A surface that mixes greasy side chains with charged and polar ones sets a binder a difficult problem: it must cover the hydrocarbon without stripping water from polar groups and leaving them unpartnered. The site here, on an archaeal ArnR1-like winged helix-turn-helix domain-containing protein, presented such a mixture across helices and loops.

Target sequence: MSDIGIVLSNPLRAKIFKAICEGEDPENVAKRARIPTLLLKREIDFLIEKGIIELSDNRYVPTEKGRKIYESIEW

Starting nanobody (VHH): QVQLVESGGGLVRTGGSLRLSCAASGSTYRKYIFKWYRQAPGLQREWIATIIRPDLILYASSVEGRFTGSRENEETVYLYLNNLEPEDTAVYYCEVITIRDFDQYWGQGTQVTVSS

This is the structural model for those sequences.
């Protein structure tokens, strides 16, 4: 499965990923979209497992792989 | 708001083929991701395929090799159902997801019935 497909196959995942790449705290996105905390955590963990985002200085940021995915999507 | 029109369902014998289509329309021009699902009576809705671009189509393992997706343009996709078997009998649904807003829209479904 392609990296772009991994992100775009799930609308919630895509929303969380976009926010992280744009420098926003995913907790803020979850509050606005009324996303349950457990579901947010599950999607963040999935993106970390796939090497798309990482935790750096207590902030979620895109990896080099994540940045390439973000740049390849026509938002 | 996006409106979806599904078509192409019908009755076919085992081993037969069908082409389903899904066309999205609305007041705004947006980039769409199309997804195909099916639901047999008494079962949960099953994801079949995701069509992102003409060269980027994902399939469930249950249908890979038999079903083929294609994208005609930004607003229309097809699903080719080949080597159909009775267990493929289901209502087939199209879902579209807008990339900008991640809004989700569903079609009404099209019935596929495969007779032995």
């Amino acid at each position: 499965m392609s990296d772009i497909g991994i992100v775009l196959s799930n609308p919630l995942r895509a929303k969380i990923f976009k926010a992280i790449c744009e420098g926003e705290d995913p907790e803020n996105v979850a509050k606005r979209a009324r996303i349950p905390t457990l579901l947010l955590k599950r999607e963040i963990d999935f993106l970390i497992e796939k090497g798309i985002i990482e935790l750096s200085d207590n902030r979620y940021v895109p990896t080099e792989k994540g940045r390439k995915i973000y740049e390849s999507i026509e938002w | 708001q996006v409106q979806l029109v599904e078509s192409g369902g019908g009755l076919v014998r085992t081993g037969g083929s069908l082409r389903l289509s899904c066309a999205a329309s609305g007041s705004t021009y947006r980039k769409y991701i199309f997804k195909w699902y099916r639901q047999a009576p008494g079962l949960q809705r099953e994801w079949i395929a995701t069509i992102i671009r003409p060269d980027l189509i994902l399939y469930a393992s249950s249908v890979e090799g038999r079903f083929t997706g294609s994208r005609e343009n930004e607003e229309t996709v097809y699903l080719y159902l080949n080597n159909l078997e009775p267990e493929d009998t289901a209502v087939y649904y199209c879902e579209v997801i807008t990339i900008r807003d991640f809004d989700q829209y569903w079609g009404q479904g099209t019935q596929v019935t495969v007779s032995s």

Nothing was measured in a laboratory: the structures were predicted, and each effect was judged from the model's rating of the interface. Numbering is sequential along each chain and follows no antibody scheme. Every swap was in the binder, and each design was built on and compared with the best so far, the incumbent.

## Design 1: Ile52Met and Leu58Val

Both swaps lay in CDR2, the second binding loop. The starting nanobody could not be placed reliably on the target, so what the old residues touched was unknown. The design ranked lower. Its placement was also uncertain, leaving no contacts to explain the effect of a flexible methionine and a shorter valine.

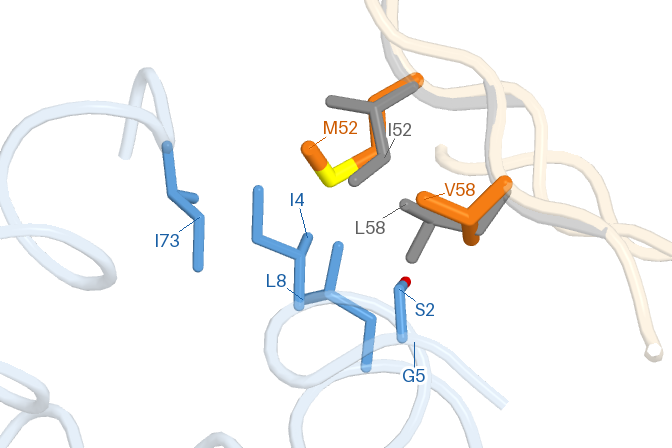
Ile52Met and Leu58Val, with the old binder laid onto the new pose, old side chains in gray, new ones in orange, and target residues including Ile4, Leu8 and Ile73 in blue. Here and below, any dashes link polar atoms that lie close in one sampled model; the text counts only contacts that most of the models share.

## Design 2: Lys31Val and Leu58Ala

These swaps removed a positive charge from CDR1 and cut the CDR2 leucine back to a methyl group. Neither old residue had known partners. Predicted binding was weaker, and without a dependable structure the loss could not be traced to either swap.

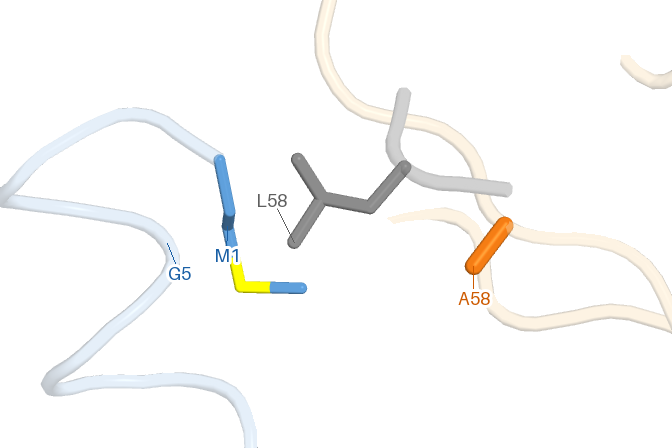
Leu58Ala beside the target's Met1 and Gly5.

## Design 3: Ile52Phe and Leu58Ile

In CDR2, whose contacts were still unknown, position 52 gained an aromatic ring and position 58 had its branch moved nearer the backbone. This design came out behind in the prediction. It too lacked a clear placement, so the cause remained open.

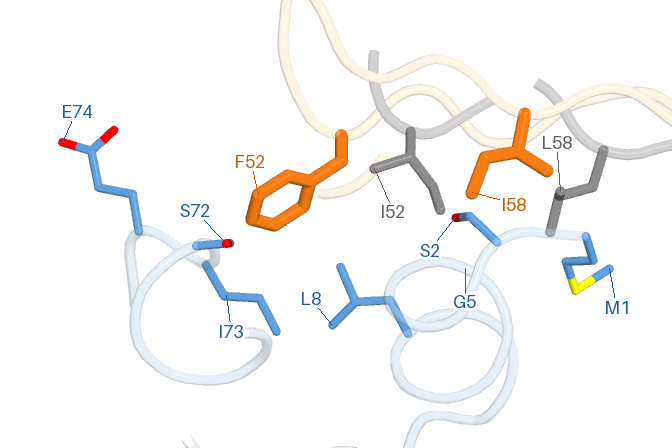
Ile52Phe and Leu58Ile with target residues including Met1, Leu8 and Ile73.

## Design 4: Ile52Leu and Leu56Val

Two conservative swaps reshaped CDR2 residues with no established partners while keeping them aliphatic. The pair underperformed in silico. No trustworthy arrangement emerged to show why.

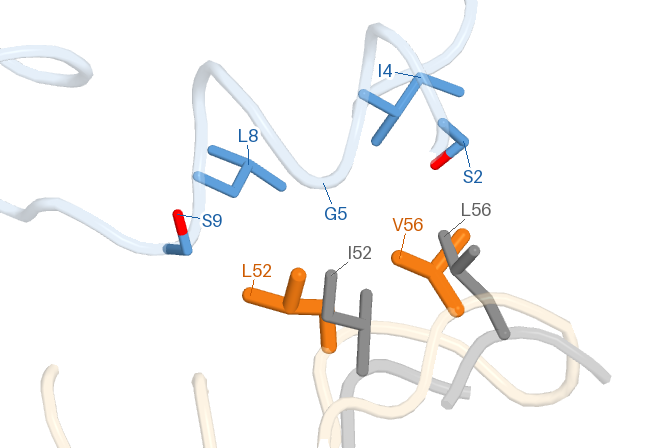
Ile52Leu and Leu56Val near the target's Ile4, Leu8 and Ser9.

## Design 5: Pro54Lys

A rigid CDR2 proline, its surroundings unresolved, became a flexible, charged lysine. The ranking was essentially unchanged, and the starting nanobody remained the incumbent. Lys54 made no persistent contact with the target, which may explain why so different a side chain was tolerated.

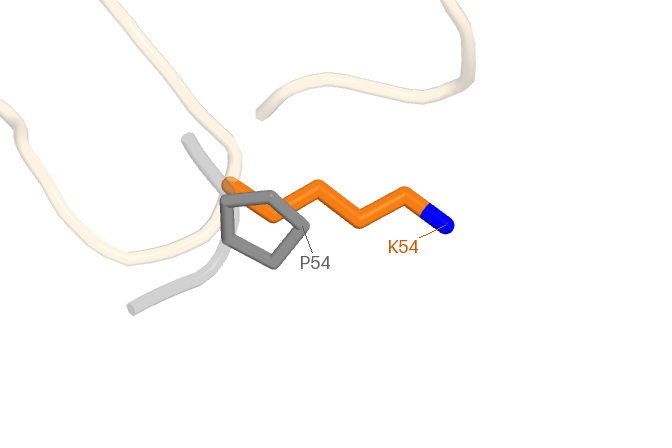
Pro54Lys, with no target residue close enough to be drawn.

## Design 6: Lys31Asn and Leu56Ile

The CDR1 lysine became a short, neutral amide, and a CDR2 leucine became its beta-branched isomer. Neither had assignable contacts beforehand. Predicted binding was stronger, and both swaps were carried forward in a new incumbent.

The complex now had a defined arrangement. Asn31 hydrogen-bonded to the backbone of the target's Glu74, and Ile56 rested against the target's Ile4. A directional bond and a hydrophobic contact may together have fixed the binder's position, although their contributions were not separated.

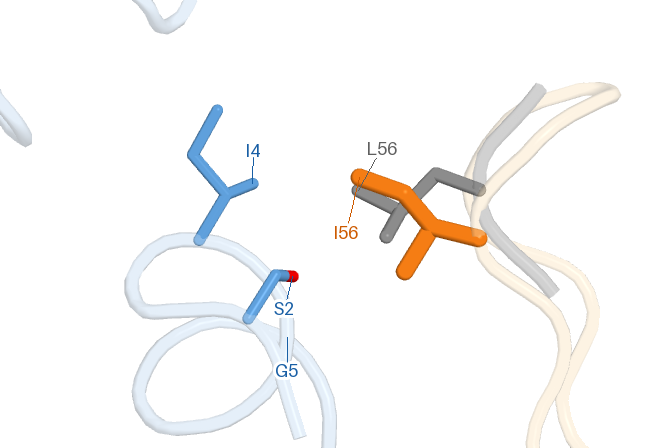
Leu56Ile beside the target's Ser2, Ile4 and Gly5.

## Design 7: Ile52Gln and Ile56Leu

Ile52, which lay against the target's Leu8 and Ser9, became polar, while Ile56, on the target's Ile4, reverted to leucine. The modelled interaction got much weaker, and the binder lost its reliable placement. An amide would plausibly suit the target's leucine poorly, but the reversion could also have contributed.

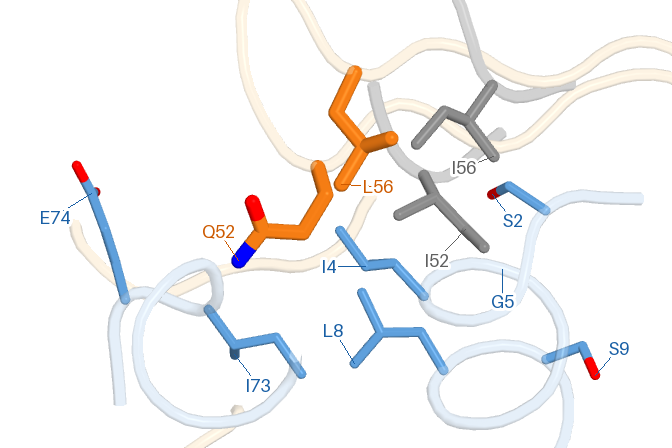
Ile52Gln and Ile56Leu with target residues including Ile4, Leu8 and Ser9.

## Design 8: Tyr29His and Leu58Arg

Tyr29 in CDR1 had leaned on the target's Trp75, and Leu58 on the target's Met1. With histidine and arginine in their places, the design ranked lower. Its contacts could not be read with confidence. A smaller, more polar ring and a new charge may each have been poorer company for those hydrophobic partners.

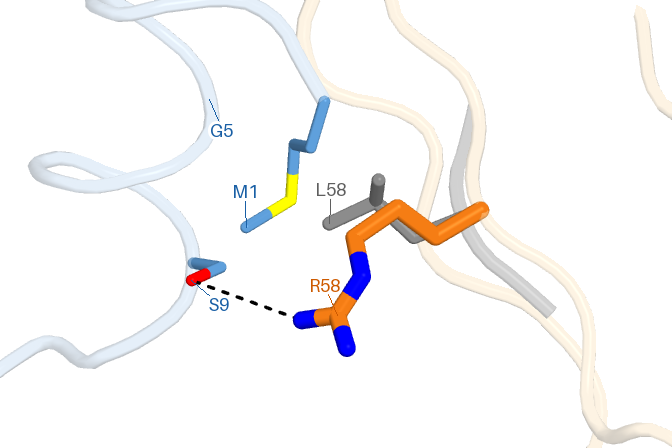
Leu58Arg near the target's Met1, Gly5 and Ser9.

## Design 9: Ile99Ser and Arg100Tyr

In CDR3, Ile99 had sat against the target's Trp75, while Arg100 only grazed the target's Lys18 and Trp75. Swapping in serine and tyrosine put the design far behind in the prediction, with no dependable pose. Losing hydrocarbon at position 99 was a likely cause, though the tyrosine was not tested separately.

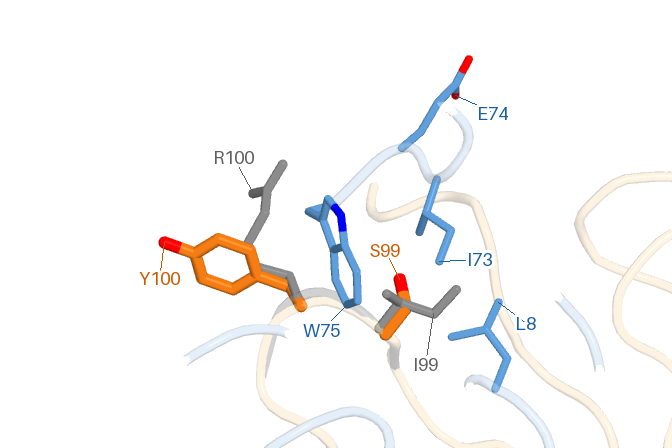
Ile99Ser and Arg100Tyr laid onto the earlier design's pose, with the target's Leu8, Ile73, Glu74 and Trp75.

## Design 10: Ile99Leu and Arg100Asn

The same isoleucine, on the target's Trp75, became leucine, and the peripheral arginine became asparagine. This design outperformed the incumbent in silico by a wide margin and replaced it.

Leu99 reached the target's Leu8, while Asn100 brushed the target's Lys18 and Trp75 as lightly as arginine had. Leucine branches farther from the backbone and may have fitted better. Removing a positive charge near the target's Lys18 may also have eased repulsion, so the credit belonged to the pair.

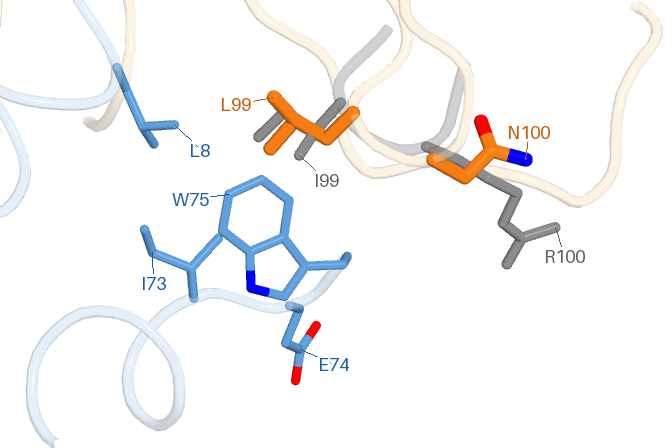
Ile99Leu and Arg100Asn beside the target's Leu8, Ile73, Glu74 and Trp75.

## Design 11: Leu58Glu and Phe102Leu

Leu58 had touched the target's Met1 and Ser9, and Phe102 in CDR3 had spanned the target's Ala14, Lys15, Lys18 and Trp75. With glutamate and leucine there, predicted binding was much weaker.

Glu58 kept the target's Met1 and hydrogen-bonded to its Ser2, but Leu102 reached only Ala14 and Lys15. Elsewhere, binder Lys35 bonded to the backbone of target Ser9 and binder Gln104 met target Pro11, while binder Ile52 and Arg53 left target Ser9 and Ile4, respectively. The new contacts apparently did not repay the lost packing.

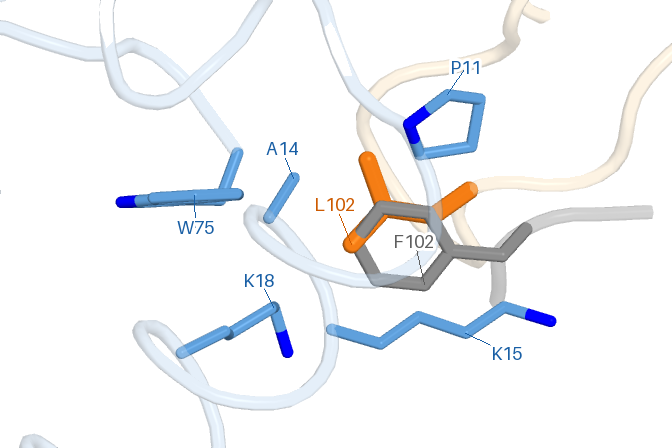
Phe102Leu with the target's Pro11, Ala14, Lys15, Lys18 and Trp75.

## Design 12: Ile33Val and Phe102Leu

Ile33 in CDR1, a partner of the target's Leu8, was shortened, and the ring lying across the target's Ala14, Lys15, Lys18 and Trp75 again gave way to leucine. The design ranked far lower.

Val33 still touched the target's Leu8, whereas Leu102 lost its Lys18. The interface shifted much as in Design 11, and binder Leu58 traded target Ser9 for Gly5. The shared swap was the natural suspect, but neither design isolated it.

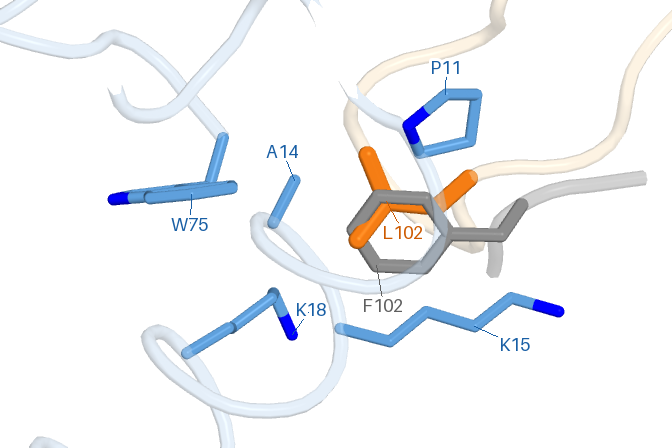
Phe102Leu among target residues including Ala14, Lys15, Lys18 and Trp75.

## Design 13: Leu58Glu

Here the only change was glutamate for the leucine that touched the target's Met1 and Ser9. The modelled interaction got weaker. Glu58 kept Met1, lost Ser9 and formed no hydrogen bond to the target. A carboxylate is costly to draw out of water, and this one probably gained too little in return.

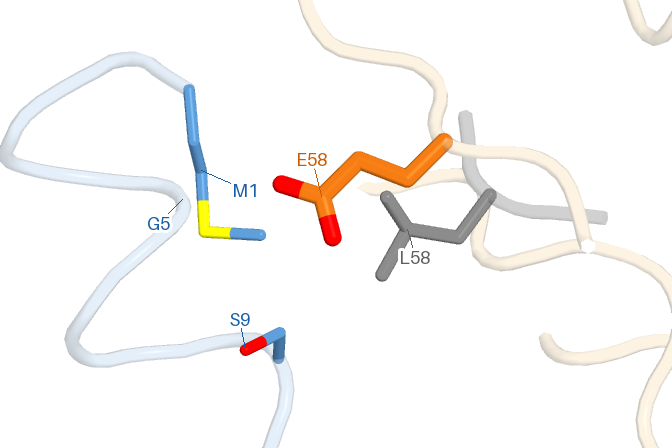
Leu58Glu beside the target's Met1, Gly5 and Ser9.

## Design 14: Arg53Pro and Phe102Leu

Arg53 in CDR2 had lain against the target's Ile4 and hydrogen-bonded to the backbone of its Ser72, while Phe102 covered the target's Ala14, Lys15, Lys18 and Trp75. The design with proline and leucine underperformed heavily in silico and could not be placed reliably. Proline cannot donate that hydrogen bond and restricts the loop, but its effect was entangled with the loss of the ring.

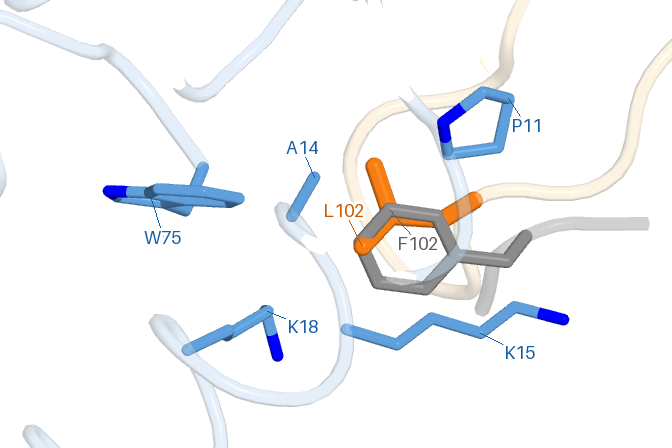
Phe102Leu near the target's Pro11, Ala14, Lys15, Lys18 and Trp75.

## Design 15: Asp101Asn

A CDR3 aspartate with no lasting target contact became its neutral amide. The design came out ahead in the prediction and became the incumbent. Asn101 had no regular partner either, so its contacts did not explain the gain. An effect on loop shape or local charge was possible.

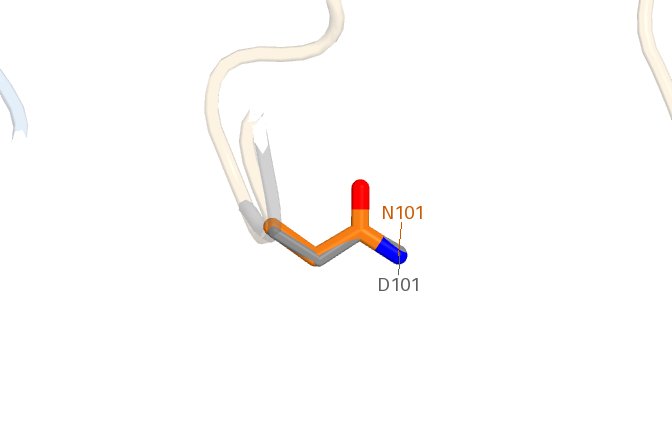
Asp101Asn, with no target residue near enough to appear.

## Design 16: Phe102Leu

In this incumbent, Phe102 covered the target's Ala14, Lys15 and Lys18. Swapping it alone for leucine made predicted binding much weaker.

Leu102 no longer reached the target's Lys18. Binder Ile52 and Leu58 lost target Ser9, and binder Arg53 lost target Ile4, although binder Lys35 gained its bond to the Ser9 backbone. Lysines have long hydrocarbon stems, and a broad ring lying across them probably seated the whole binder in a way leucine could not.

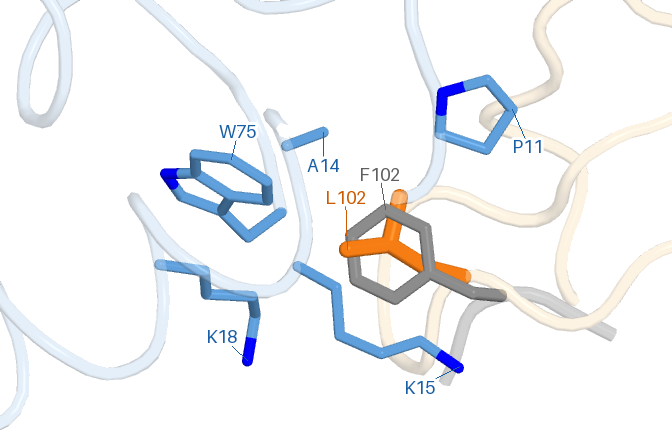
Phe102Leu and target residues including Ala14, Lys15 and Lys18.

## Design 17: Leu99Ile and Asn100Arg

Leu99, by then touching the target's Leu8 and Trp75, and Asn100, skimming its Lys18 and Trp75, both reverted to the starting residues. The design ranked far lower. Ile99 kept the target's Trp75 but missed Leu8, and Arg100 stayed marginal. This mirrored Design 10, again without separating shape from charge.

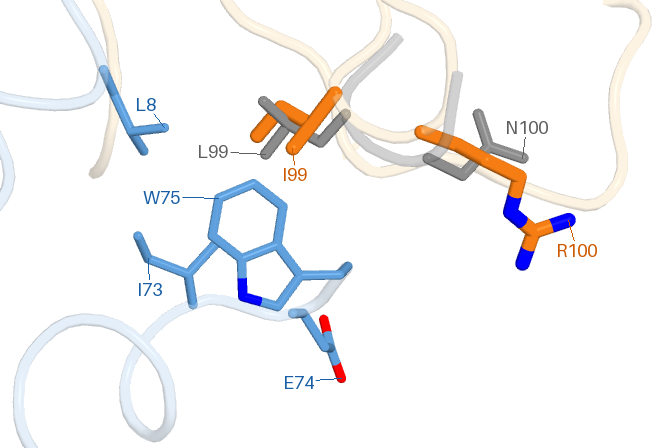
Leu99Ile and Asn100Arg with the target's Leu8, Ile73, Glu74 and Trp75.

## Design 18: Leu58Glu and Phe102Leu

This pair was applied with Asn101 present, replacing the leucine on the target's Met1 and Ser9 and the ring on its Ala14, Lys15 and Lys18. The modelled interaction got far weaker. Glu58 again bonded to target Ser2, Leu102 fell short of target Lys18, and binder Leu99 lost target Trp75 amid wider rearrangement. Extra hydrogen bonds again seemed a poor trade for packing.

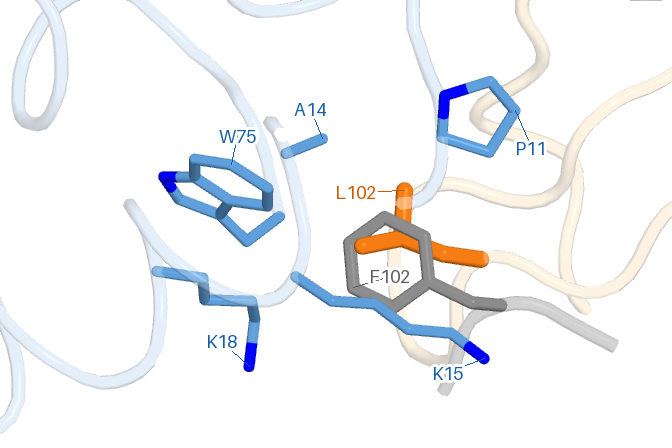
Phe102Leu beside the target's Pro11, Ala14, Lys15, Lys18 and Trp75.

## Design 19: Ile33Lys and Leu99Ala

Ile33 and Leu99 had both touched the target's Leu8, with Leu99 also meeting its Trp75. With lysine and alanine in their places, the design came out far behind in the prediction, and its pose became uncertain. A charge beside the target's Leu8, a gap over it, or both could have been responsible.

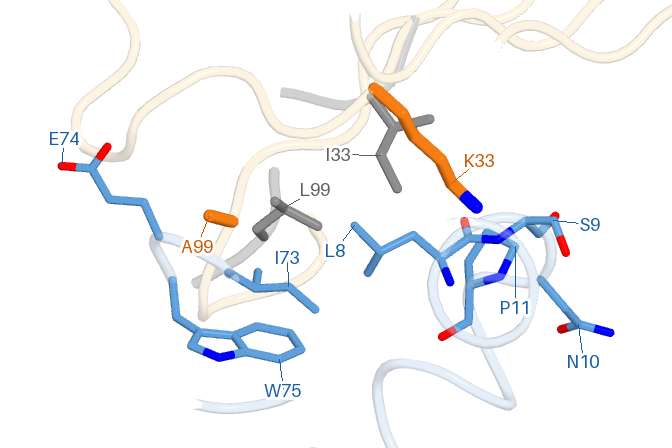
Ile33Lys and Leu99Ala laid onto the earlier design's pose, with target residues including Leu8, Ser9 and Trp75.

## What the predictions favored

Design 15 was the best overall and ranked far higher than the start, with a confidently predicted interface. It carried Lys31Asn, Leu56Ile, Ile99Leu, Arg100Asn and Asp101Asn.

Final sequence: QVQLVESGGGLVRTGGSLRLSCAASGSTYRNYIFKWYRQAPGLQREWIATIIRPDIILYASSVEGRFTGSRENEETVYLYLNNLEPEDTAVYYCEVITLNNFDQYWGQGTQVTVSS

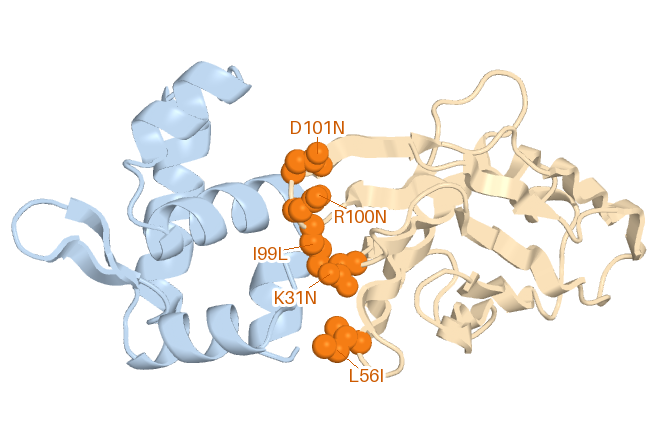
The whole final complex, with the target pale blue, the binder pale orange and side chains that differ from the start as orange spheres.

The predictions favored a largely hydrophobic binding face. The clearest single preference was for phenylalanine over leucine at binder position 102, across the target's Ala14, Lys15 and Lys18. Aliphatic Ile33, Ile52 and Leu99 gathered around the target's Leu8, while Ile56, Leu58 and Ile97 covered its Ile4, Met1 and Pro11, respectively, and Tyr29 joined Leu99 on its Trp75. The binder's Asn31 and Arg53 supplied hydrogen bonds to the target backbone at Glu74 and Ser72, and neutral asparagines were favored at positions 100 and 101. Most of these preferences rested on paired swaps, and Ile97 was never varied.

The models argued against losing the ring at 102, shrinking Leu99, putting a charge at 58, or placing polar side chains against the target's Leu8. They favored keeping the nonpolar packing intact, even when an alternative offered more hydrogen bonds.